Client: The target is profilin from Biomphalaria: MSWAAYVTNLEGGKGRCKYAGIWGKQGGVWAESPDKSQFPISAEDVAVATRAVVNQDQNVMGTGLTIAKNKFTCLRMEPEILICQGKGDNKDHSLVIAVSTQAVIIGFNPDPDVKTAQVREGVEGVKDYLKSVGY

The starting antibody Fv, numbered sequentially along each chain, is: VH: QVQLVESGGGVVQPGRSLRLSCAASGFIISKKAMHWVRQAPGKGLEWVALILSGGGRKYYSDSVKGRFTISRDNSKNTLYLQLKSLRPDDTAVYYCVGIDPRISIEAFSHWGQGTLVTVSS VL: DIQMTQSPSSLSASIGDRVTITCRASRHIHNVLNWYQHKPGRAPKLLIYEASNLQAGVPSRFSGSGSGTDFTFTISSLQPEDFATYYCQQLDWSGSAFGGGTKVDIK

In silico complex, binder last:
């Protein structure tokens, strides 16, 4: 099983992610971007993000999230996906978190020329595919 | 045992439409990624379309985008491919294809027998 | 979109010969490459998945290797039933690409 292939495709393909990660819904990294320098996400960050989506925690829509030591405004919460934008000087940063049956798919891009919709398209596509094959 | 059985192929004139069906048994298509693959006479295999489970996200090859529509009817456990604005180079055997996650989520493990579409004047 | 370059496009071989077919991906695909056998009038058959794993019921004379961009498929000793067209294939969440195929004919 090569979870790294999904990360590679999110980095350069349709996702345009600077950081992409696939984590177990119950914890543990399955694969992630080798370069985490701009997005040093921790296992605790992933757990917080996962619980927000799984529990549909509307409080994050008001408080935001701190992930990889950066603050994010949560723009949109859907049943399996949370769309976020960086705060202040990071307002062009995109963060998308999606939860499949067994996995959490995370995409991040700081580039102002990459829109949140592009990051979402990739991350949500992987989430939908994993669900379609039992993950 | 998994069976995929395609139907709906035939001879049609250019510009016309057809709908192909794929009846599945031993396999619940609403929970699976489903594909169509075709092979023109004397040519290689060409991937055509994909529909994902749940919300039904769809992908198409560039050669058919805008003309073909993949869909399914979960109550009938049946996959469809609507072929519109057909051209002679759409002539092919069309295969319904499924993935068995117990083997690999990255391989086409189940194929139907194919149905022939011929587009000619 | 990913391109799969398969070679040779055809070859002639005798029973007992070792046959080698190669496939190159236009970008790094890790081990996400499969091999199929296709005979006229029949559905394609999965032989090898994820570069090197032999599908159940497939004879051990078939094998695959490689990762990244360069992949090899081998029939160690060609049998009469192995005359067919062989395809490599990549699959991801948004679609798939096949190689152009290799027709293996009797010499």
């Amino acid at each position: 099983m090569s979870w790294a292939a999904y990360v590679t495709n999110l980095e350069g393909g349709k996702g345009r992610c600077k950081y992409a990660g696939i984590w177990g819904k119950q914890g543990g990294v399955w694969a992630e971007s080798p370069d985490k320098s701009q997005f040093p996400i921790s296992a605790e960050d992933v757990a917080v993000a996962t619980r927000a989506v799984v529990n549909q925690d509307q409080n994050v829509m008001g408080t935001g999230l701190t992930i990889a030591k950066n603050k994010f405004t949560c723009l949109r919460m859907e049943p399996e996906i949370l769309i976020c934008q960086g705060k202040g000087d990071n307002k062009d940063h995109s963060l998308v978190i999606a939860v499949s049956t067994q996995a959490v798919i995370i995409g991040f891009n700081p580039d102002p020329d990459v829109k949140t919709a592009q990051v979402r398209e990739g991350v949500e596509g992987v989430k939908d595919y994993l669900k379609s094959v039992g993950y | 045992q998994v069976q995929l059985v395609e139907s709906g192929g035939g001879v049609v004139q250019p510009g016309r439409s057809l709908r192909l069906s794929c009846a599945a048994s031993g396999f619940i298509i609403s929970k699976k990624a489903m594909h169509w693959v075709r092979q023109a006479p004397g040519k290689g295999l060409e991937w055509v379309a994909l529909i994902l489970s749940g919300g039904g996200r769809k992908y198409y090859s560039d050669s058919v985008k805008g003309r073909f529509t993949i869909s399914r009817d979960n109550s009938k456990n049946t996959l469809y491919l609507q072929l519109k604005s057909l051209r002679p180079d759409d002539t092919a055997v069309y295969y319904c294809v499924g993935i068995d996650p117990r083997i690999s989520i990255e391989a086409f493990s189940h194929w139907g027998q194919g149905t022939l579409v011929t587009v000619s004047s | 979109d990913i391109q799969m370059t398969q070679s040779p496009s055809s070859l002639s071989a005798s029973i007992g010969d070792r046959v080698t077919i190669t496939c190159r991906a236009s970008r790094h695909i890790h081990n996400v490459l499969n091999w199929y056998q296709h005979k006229p009038g029949r559905a394609p058959k999965l032989l090898i998945y994820e570069a090197s794993n032999l599908q159940a019921g497939v004879p051990s004379r078939f094998s695959g290797s490689g990762s990244g961009t360069d992949f090899t498929f081998t029939i160690s000793s060609l049998q009469p039933e192995d005359f067919a067209t062989y395809y490599c294939q990549q699959l991801d969440w948004s679609g798939s690409a096949f190689g152009g195929g290799t027709k293996v004919d009797i010499k």

Consultant: Every structure and binding effect here is a computed prediction rather than a laboratory measurement.

Client: The first round is heavy S53A + heavy P101K. The serine hydrogen-bonds to target Ser132, and the proline rests against target Val133. What's the binding verdict?

Consultant: Indifferent: no real predicted change, so the start remains the working design. Alanine loses the side-chain hydrogen bond but keeps the backbone one, and lysine still meets Val133. The hydroxyl seems dispensable here.

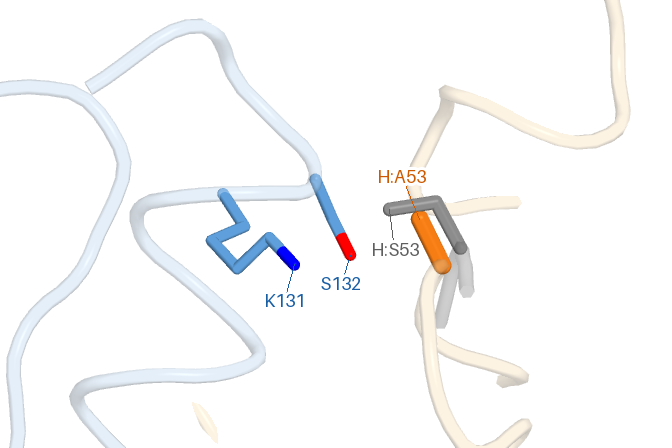
Heavy S53A is shown with the old side chain gray, the new one orange, and target Lys131 and Ser132 blue. The close-ups each come from a single predicted structure, whose polar contacts are dashed; a bond that most other predictions lack is treated as absent in the text.

Client: Heavy Arg57 forms salt bridges with target Glu121, Glu124 and Asp128, while light Ile29 and Val32 graze target Ala5. How would heavy R57L + light I29G + light V32T change engagement?

Consultant: It greatly weakens predicted engagement, and no reliable bound arrangement emerges. Leucine cannot pair with that acidic cluster, a plausible cause, though the light replacements may contribute.

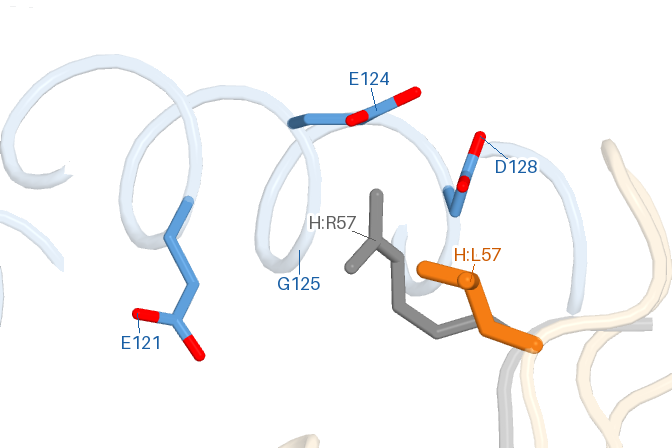
Heavy R57L is shown with target Glu121, Glu124 and Asp128.

Client: Heavy R57K + heavy I105L changes that arginine and an isoleucine nestled among target Met1, Trp3, Tyr6, Val133 and Tyr135. Does it strengthen or weaken the complex?

Consultant: It weakens the modelled complex. Lysine bridges only to Glu124, and leucine loses Tyr6. Arginine's broad charged group and isoleucine's branching probably fit better, but their effects cannot be separated.

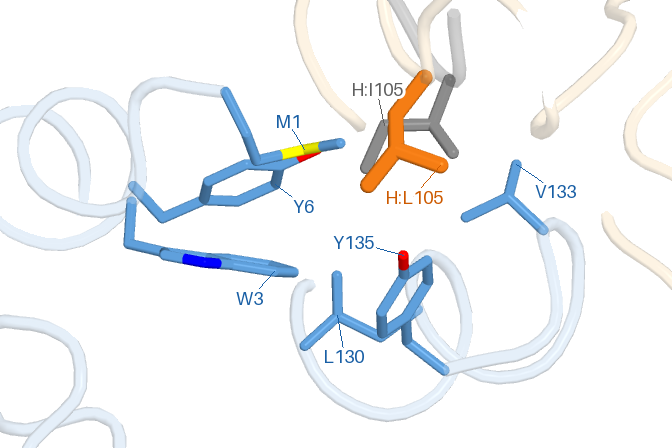
Heavy I105L is shown among target Met1, Trp3, Tyr6, Val133 and Tyr135.

Client: Light Val32 only brushes target Ser2 and Ala5. Will the target be bound less tightly after light V32L?

Consultant: No, about equally tightly by prediction. Leucine settles against Ala5, but hydrogen bonds from light Arg27 to target Asn9 and light His30 to target Ala4 disappear, perhaps cancelling the gain.

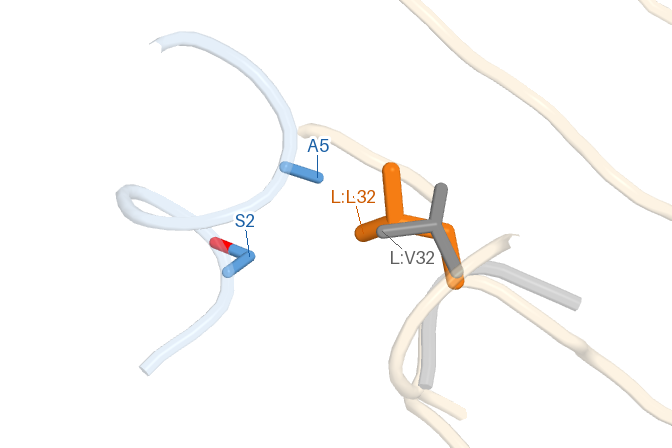
Light V32L is shown beside target Ser2 and Ala5.

Client: Light Asp92 has marginal contact with target Asn9 and Tyr129. After light D92L, does binding go down?

Consultant: No, predicted binding goes up, and this becomes the working design. Leucine lies against target Ala5, Tyr6 and Asn9, and light Trp93 takes over from light Arg27 in hydrogen-bonding to Asn9. This uncharged patch of helix probably prefers a neutral neighbour to a carboxylate, which is costly to pull out of water.

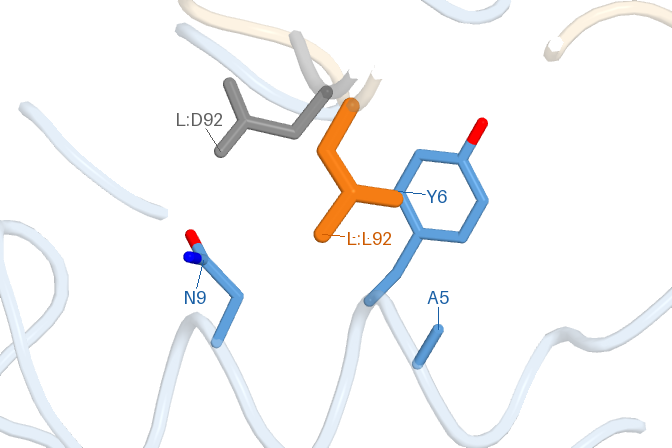
Light D92L is shown with target Ala5, Tyr6 and Asn9.

Client: Heavy L52Y + light L92D removes that new leucine and changes another, which touches target Asp128, Tyr129 and Ser132. What's the verdict?

Consultant: Unfavorable: much weaker predicted binding. Tyrosine keeps the same neighbours, but aspartate scarcely reaches target Asn9. Light Trp93 loses its bond to Asn9, and heavy Ser53 its bonds to Ser132. Restoring the aspartate likely explains part of the drop.

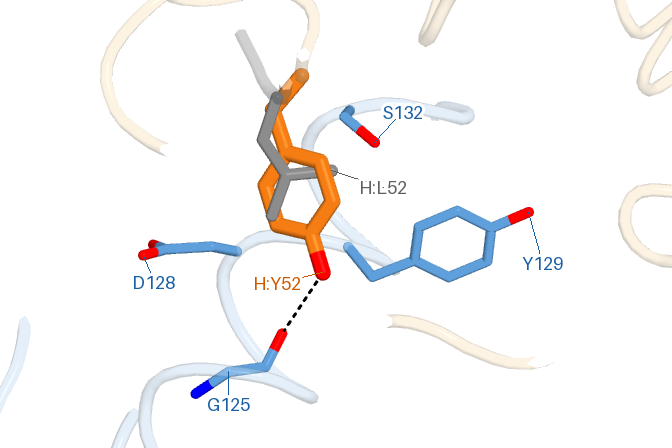
Heavy L52Y is shown with target Asp128, Tyr129 and Ser132.

Client: Starting from the same two leucines and their contacts, how would heavy L52F + light L92N change engagement?

Consultant: It leaves computed engagement about unchanged, so both leucines stay. Phenylalanine keeps the same neighbours, while asparagine makes no lasting contact. Heavy Ser53 loses its bonds here too, so that loss alone cannot explain the previous round. Avoiding negative charge at light 92 may matter more than leucine's packing.

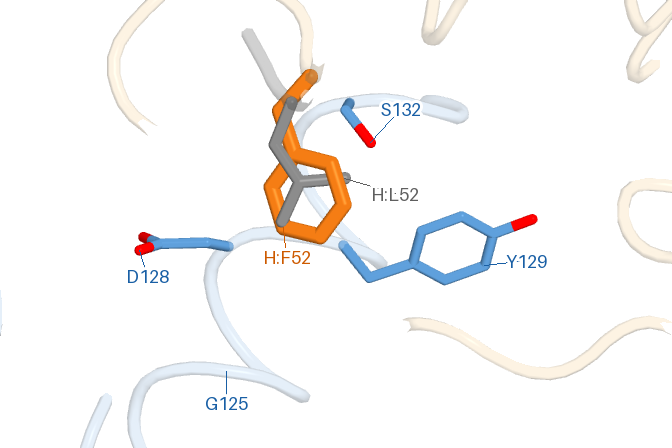
Heavy L52F is shown with target Asp128, Tyr129 and Ser132.

Client: Light His30 touches target Ala4 and Ala5 and hydrogen-bonds to Thr8, while light Leu91 skims target Tyr129. Does light H30A + light L91Y strengthen or weaken the complex?

Consultant: It sharply weakens the predicted complex. Tyrosine gains a hydrogen bond to Tyr129, but alanine gives up the histidine's contacts, and heavy Ala33 loses its backbone bond to target Ser132. The missing histidine, the added bulk or both may unseat the binder.

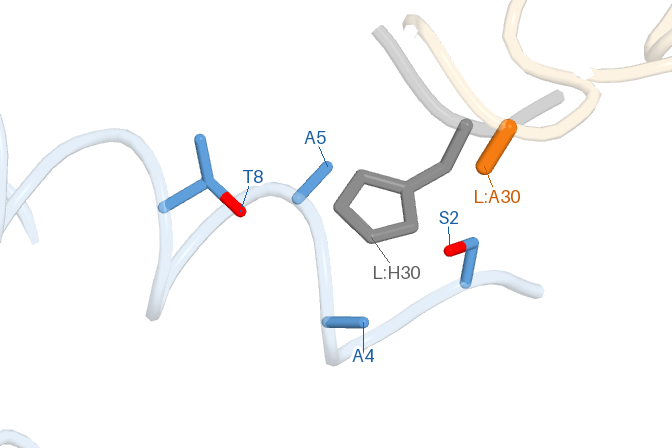
Light H30A is shown with target Ser2, Ala4, Ala5 and Thr8.

Client: Light Arg27 now only grazes target Asn9. Will the target be held less tightly after light R27K?

Consultant: No, about as tightly in the prediction, and arginine stays. Lysine finds no stable partner, which suggests this position contributes little.

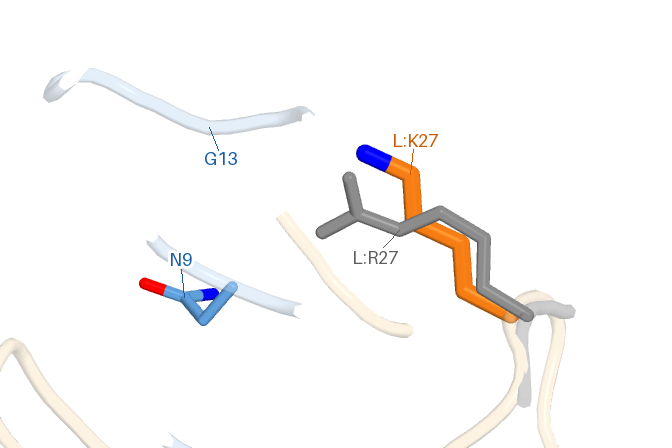
Light R27K is shown near target Asn9 and Gly13.

Client: Heavy Glu106 brushes target Ser2 and Tyr6, and light Leu92 lies against target Ala5, Tyr6 and Asn9. After heavy E106P + light L92D, does binding go down?

Consultant: Yes, predicted binding falls steeply. Aspartate hydrogen-bonds to Asn9 but loses the leucine's packing, and proline hardly reaches target Met1 and Tyr129. Heavy Ala33 loses its bond to target Ser132, and heavy Pro101 its contact with target Val133. Proline may distort the heavy CDR3 loop, adding to the aspartate's cost.

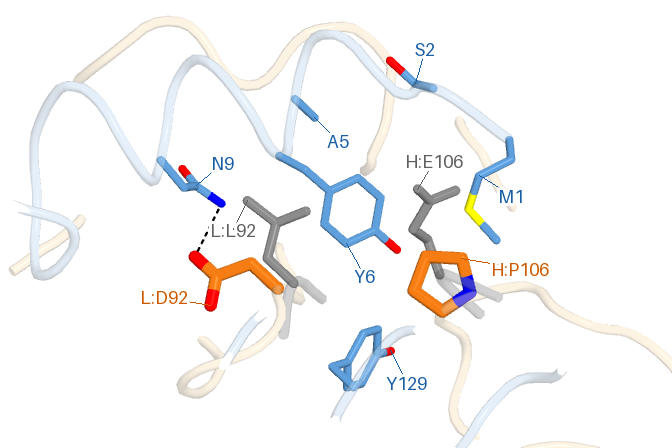
Light L92D + heavy E106P is shown with target Ser2, Ala5, Tyr6 and Asn9.

Client: Heavy Pro101 meets target Val133, and heavy Ile105 fills the hydrophobic pocket around target Trp3. What's the verdict on heavy P101I + heavy I105W?

Consultant: Unfavorable: far weaker computed binding. The old contacts persist and tryptophan adds packing with target Tyr129 and Leu130, so contacts do not explain it. The large ring may strain the fit.

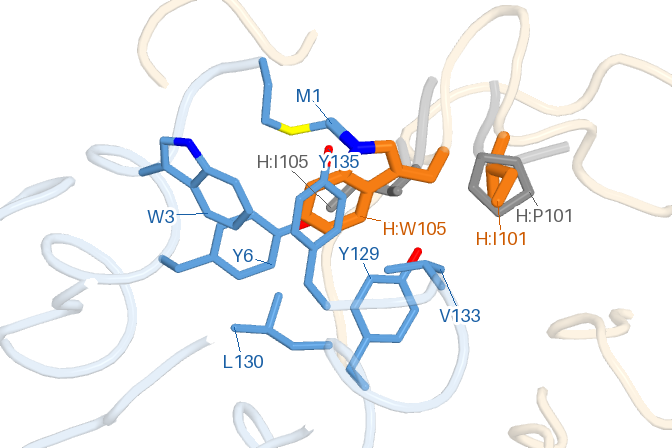
Heavy I105W + heavy P101I is shown with target Trp3, Tyr129, Leu130 and Val133.

Client: Besides filling that pocket, heavy Ile105 makes a backbone hydrogen bond to target Tyr129, which heavy Leu52 also touches. Light Asn31 skims target Ser2. How would heavy L52R + heavy I105P + light N31D change engagement?

Consultant: It severely weakens predicted engagement, leaving no trustworthy placement to inspect. Proline lacks a backbone NH and could disrupt the pocket fit, but either new charge might also hurt.

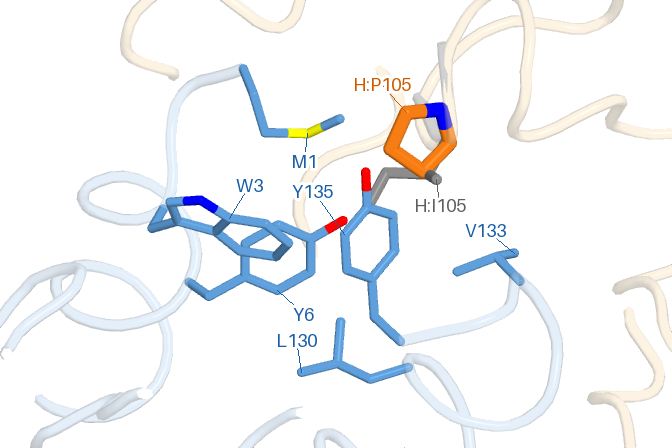
Heavy I105P is laid onto the earlier design's pose, among target Trp3, Tyr6, Val133 and Tyr135.

Client: Heavy Glu106 only brushes target Ser2 and Tyr6, and light Asn53 has no lasting target contact. Does heavy E106D + light N53K strengthen or weaken the complex?

Consultant: It strengthens the modelled complex, and both replacements join the working design. Aspartate sits against Tyr6 and hydrogen-bonds to it, while lysine just reaches target Met1. The shorter acid may position its carboxylate better, although neither replacement is tested alone.

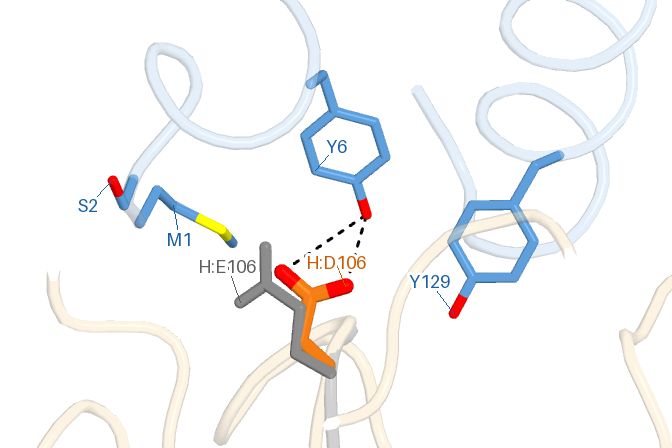
Heavy E106D is shown with target Met1, Ser2, Tyr6 and Tyr129.

Client: Heavy Ala33 bonds backbone to backbone with target Ser132, and light His30 hydrogen-bonds to target Ala4 and Thr8. Will the target be bound less tightly after heavy A33H + light H30Y?

Consultant: Yes, far less tightly by prediction, with no dependable bound structure. Both side chains grow where the partners already sit close, so crowding at either site is plausible.

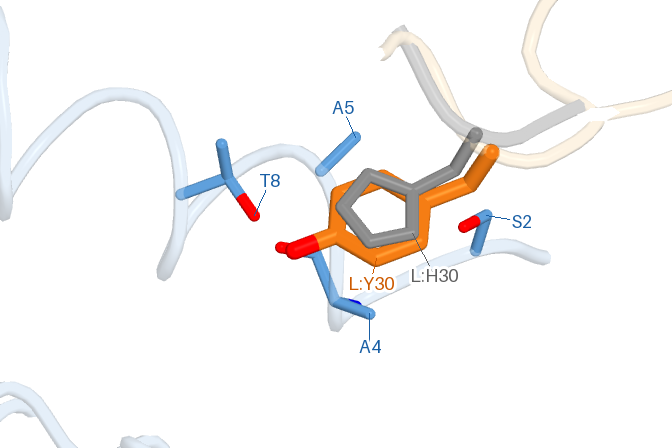
Light H30Y is laid onto the earlier design's pose, beside target Ala4, Ala5 and Thr8.

Client: Heavy Met34, light Leu91 and light Ser94 make almost no target contact now, apart from the leucine grazing target Tyr129. After heavy M34V + light L91S + light S94D, does binding go down?

Consultant: No, predicted binding goes up, and all three are kept. Aspartate forms a salt bridge with target Lys14, while valine and serine make no persistent contact. Light Glu50 loses a hydrogen bond to target Met1, and light Leu92 its packing with target Ala5. The new charge pair may outweigh those losses, though the other replacements could help indirectly.

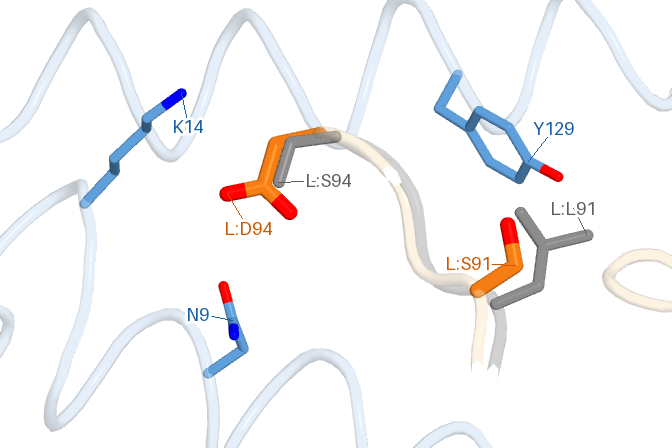
Light S94D + light L91S is shown with target Asn9, Lys14 and Tyr129.

Client: Which design is best overall?

Consultant: The one carrying heavy M34V + heavy E106D + light N53K + light L91S + light D92L + light S94D. It is predicted to bind far better than the start, with a confidently modelled interface: VH: QVQLVESGGGVVQPGRSLRLSCAASGFIISKKAVHWVRQAPGKGLEWVALILSGGGRKYYSDSVKGRFTISRDNSKNTLYLQLKSLRPDDTAVYYCVGIDPRISIDAFSHWGQGTLVTVSS VL: DIQMTQSPSSLSASIGDRVTITCRASRHIHNVLNWYQHKPGRAPKLLIYEASKLQAGVPSRFSGSGSGTDFTFTISSLQPEDFATYYCQQSLWDGSAFGGGTKVDIK

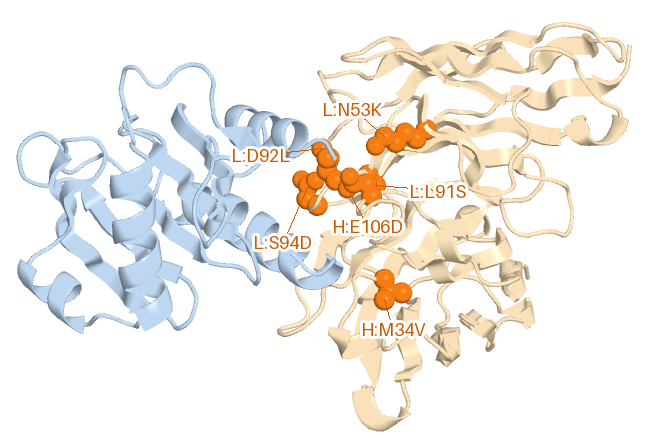
The final complex shows the target pale blue, the binder pale orange, and side chains that differ from the start as orange spheres.

Client: What does this target want from a binder?

Consultant: The predictions favor arginine at heavy 57 facing target Glu121, Glu124 and Asp128, and isoleucine at heavy 105 in the hydrophobic pocket. Around target Ser132, a small heavy Ala33 and heavy Ser53 supply backbone bonds, and heavy 52 suits leucine or perhaps phenylalanine. Light His30 holds the target's first helix, while light Trp93, never varied, spans target Tyr6 and Tyr129.

They also favor a neutral residue such as leucine at light 92. Less certainly, since both arrive with other replacements, they favor aspartate at heavy 106 for target Tyr6 and at light 94 for target Lys14.

They argue against aspartate at light 92. On the evidence of combined replacements, they also discourage replacing heavy Arg57 or light His30, putting proline at heavy 105 or 106, and adding bulk at heavy 33, heavy 105 or light 91, even where it brings extra contacts.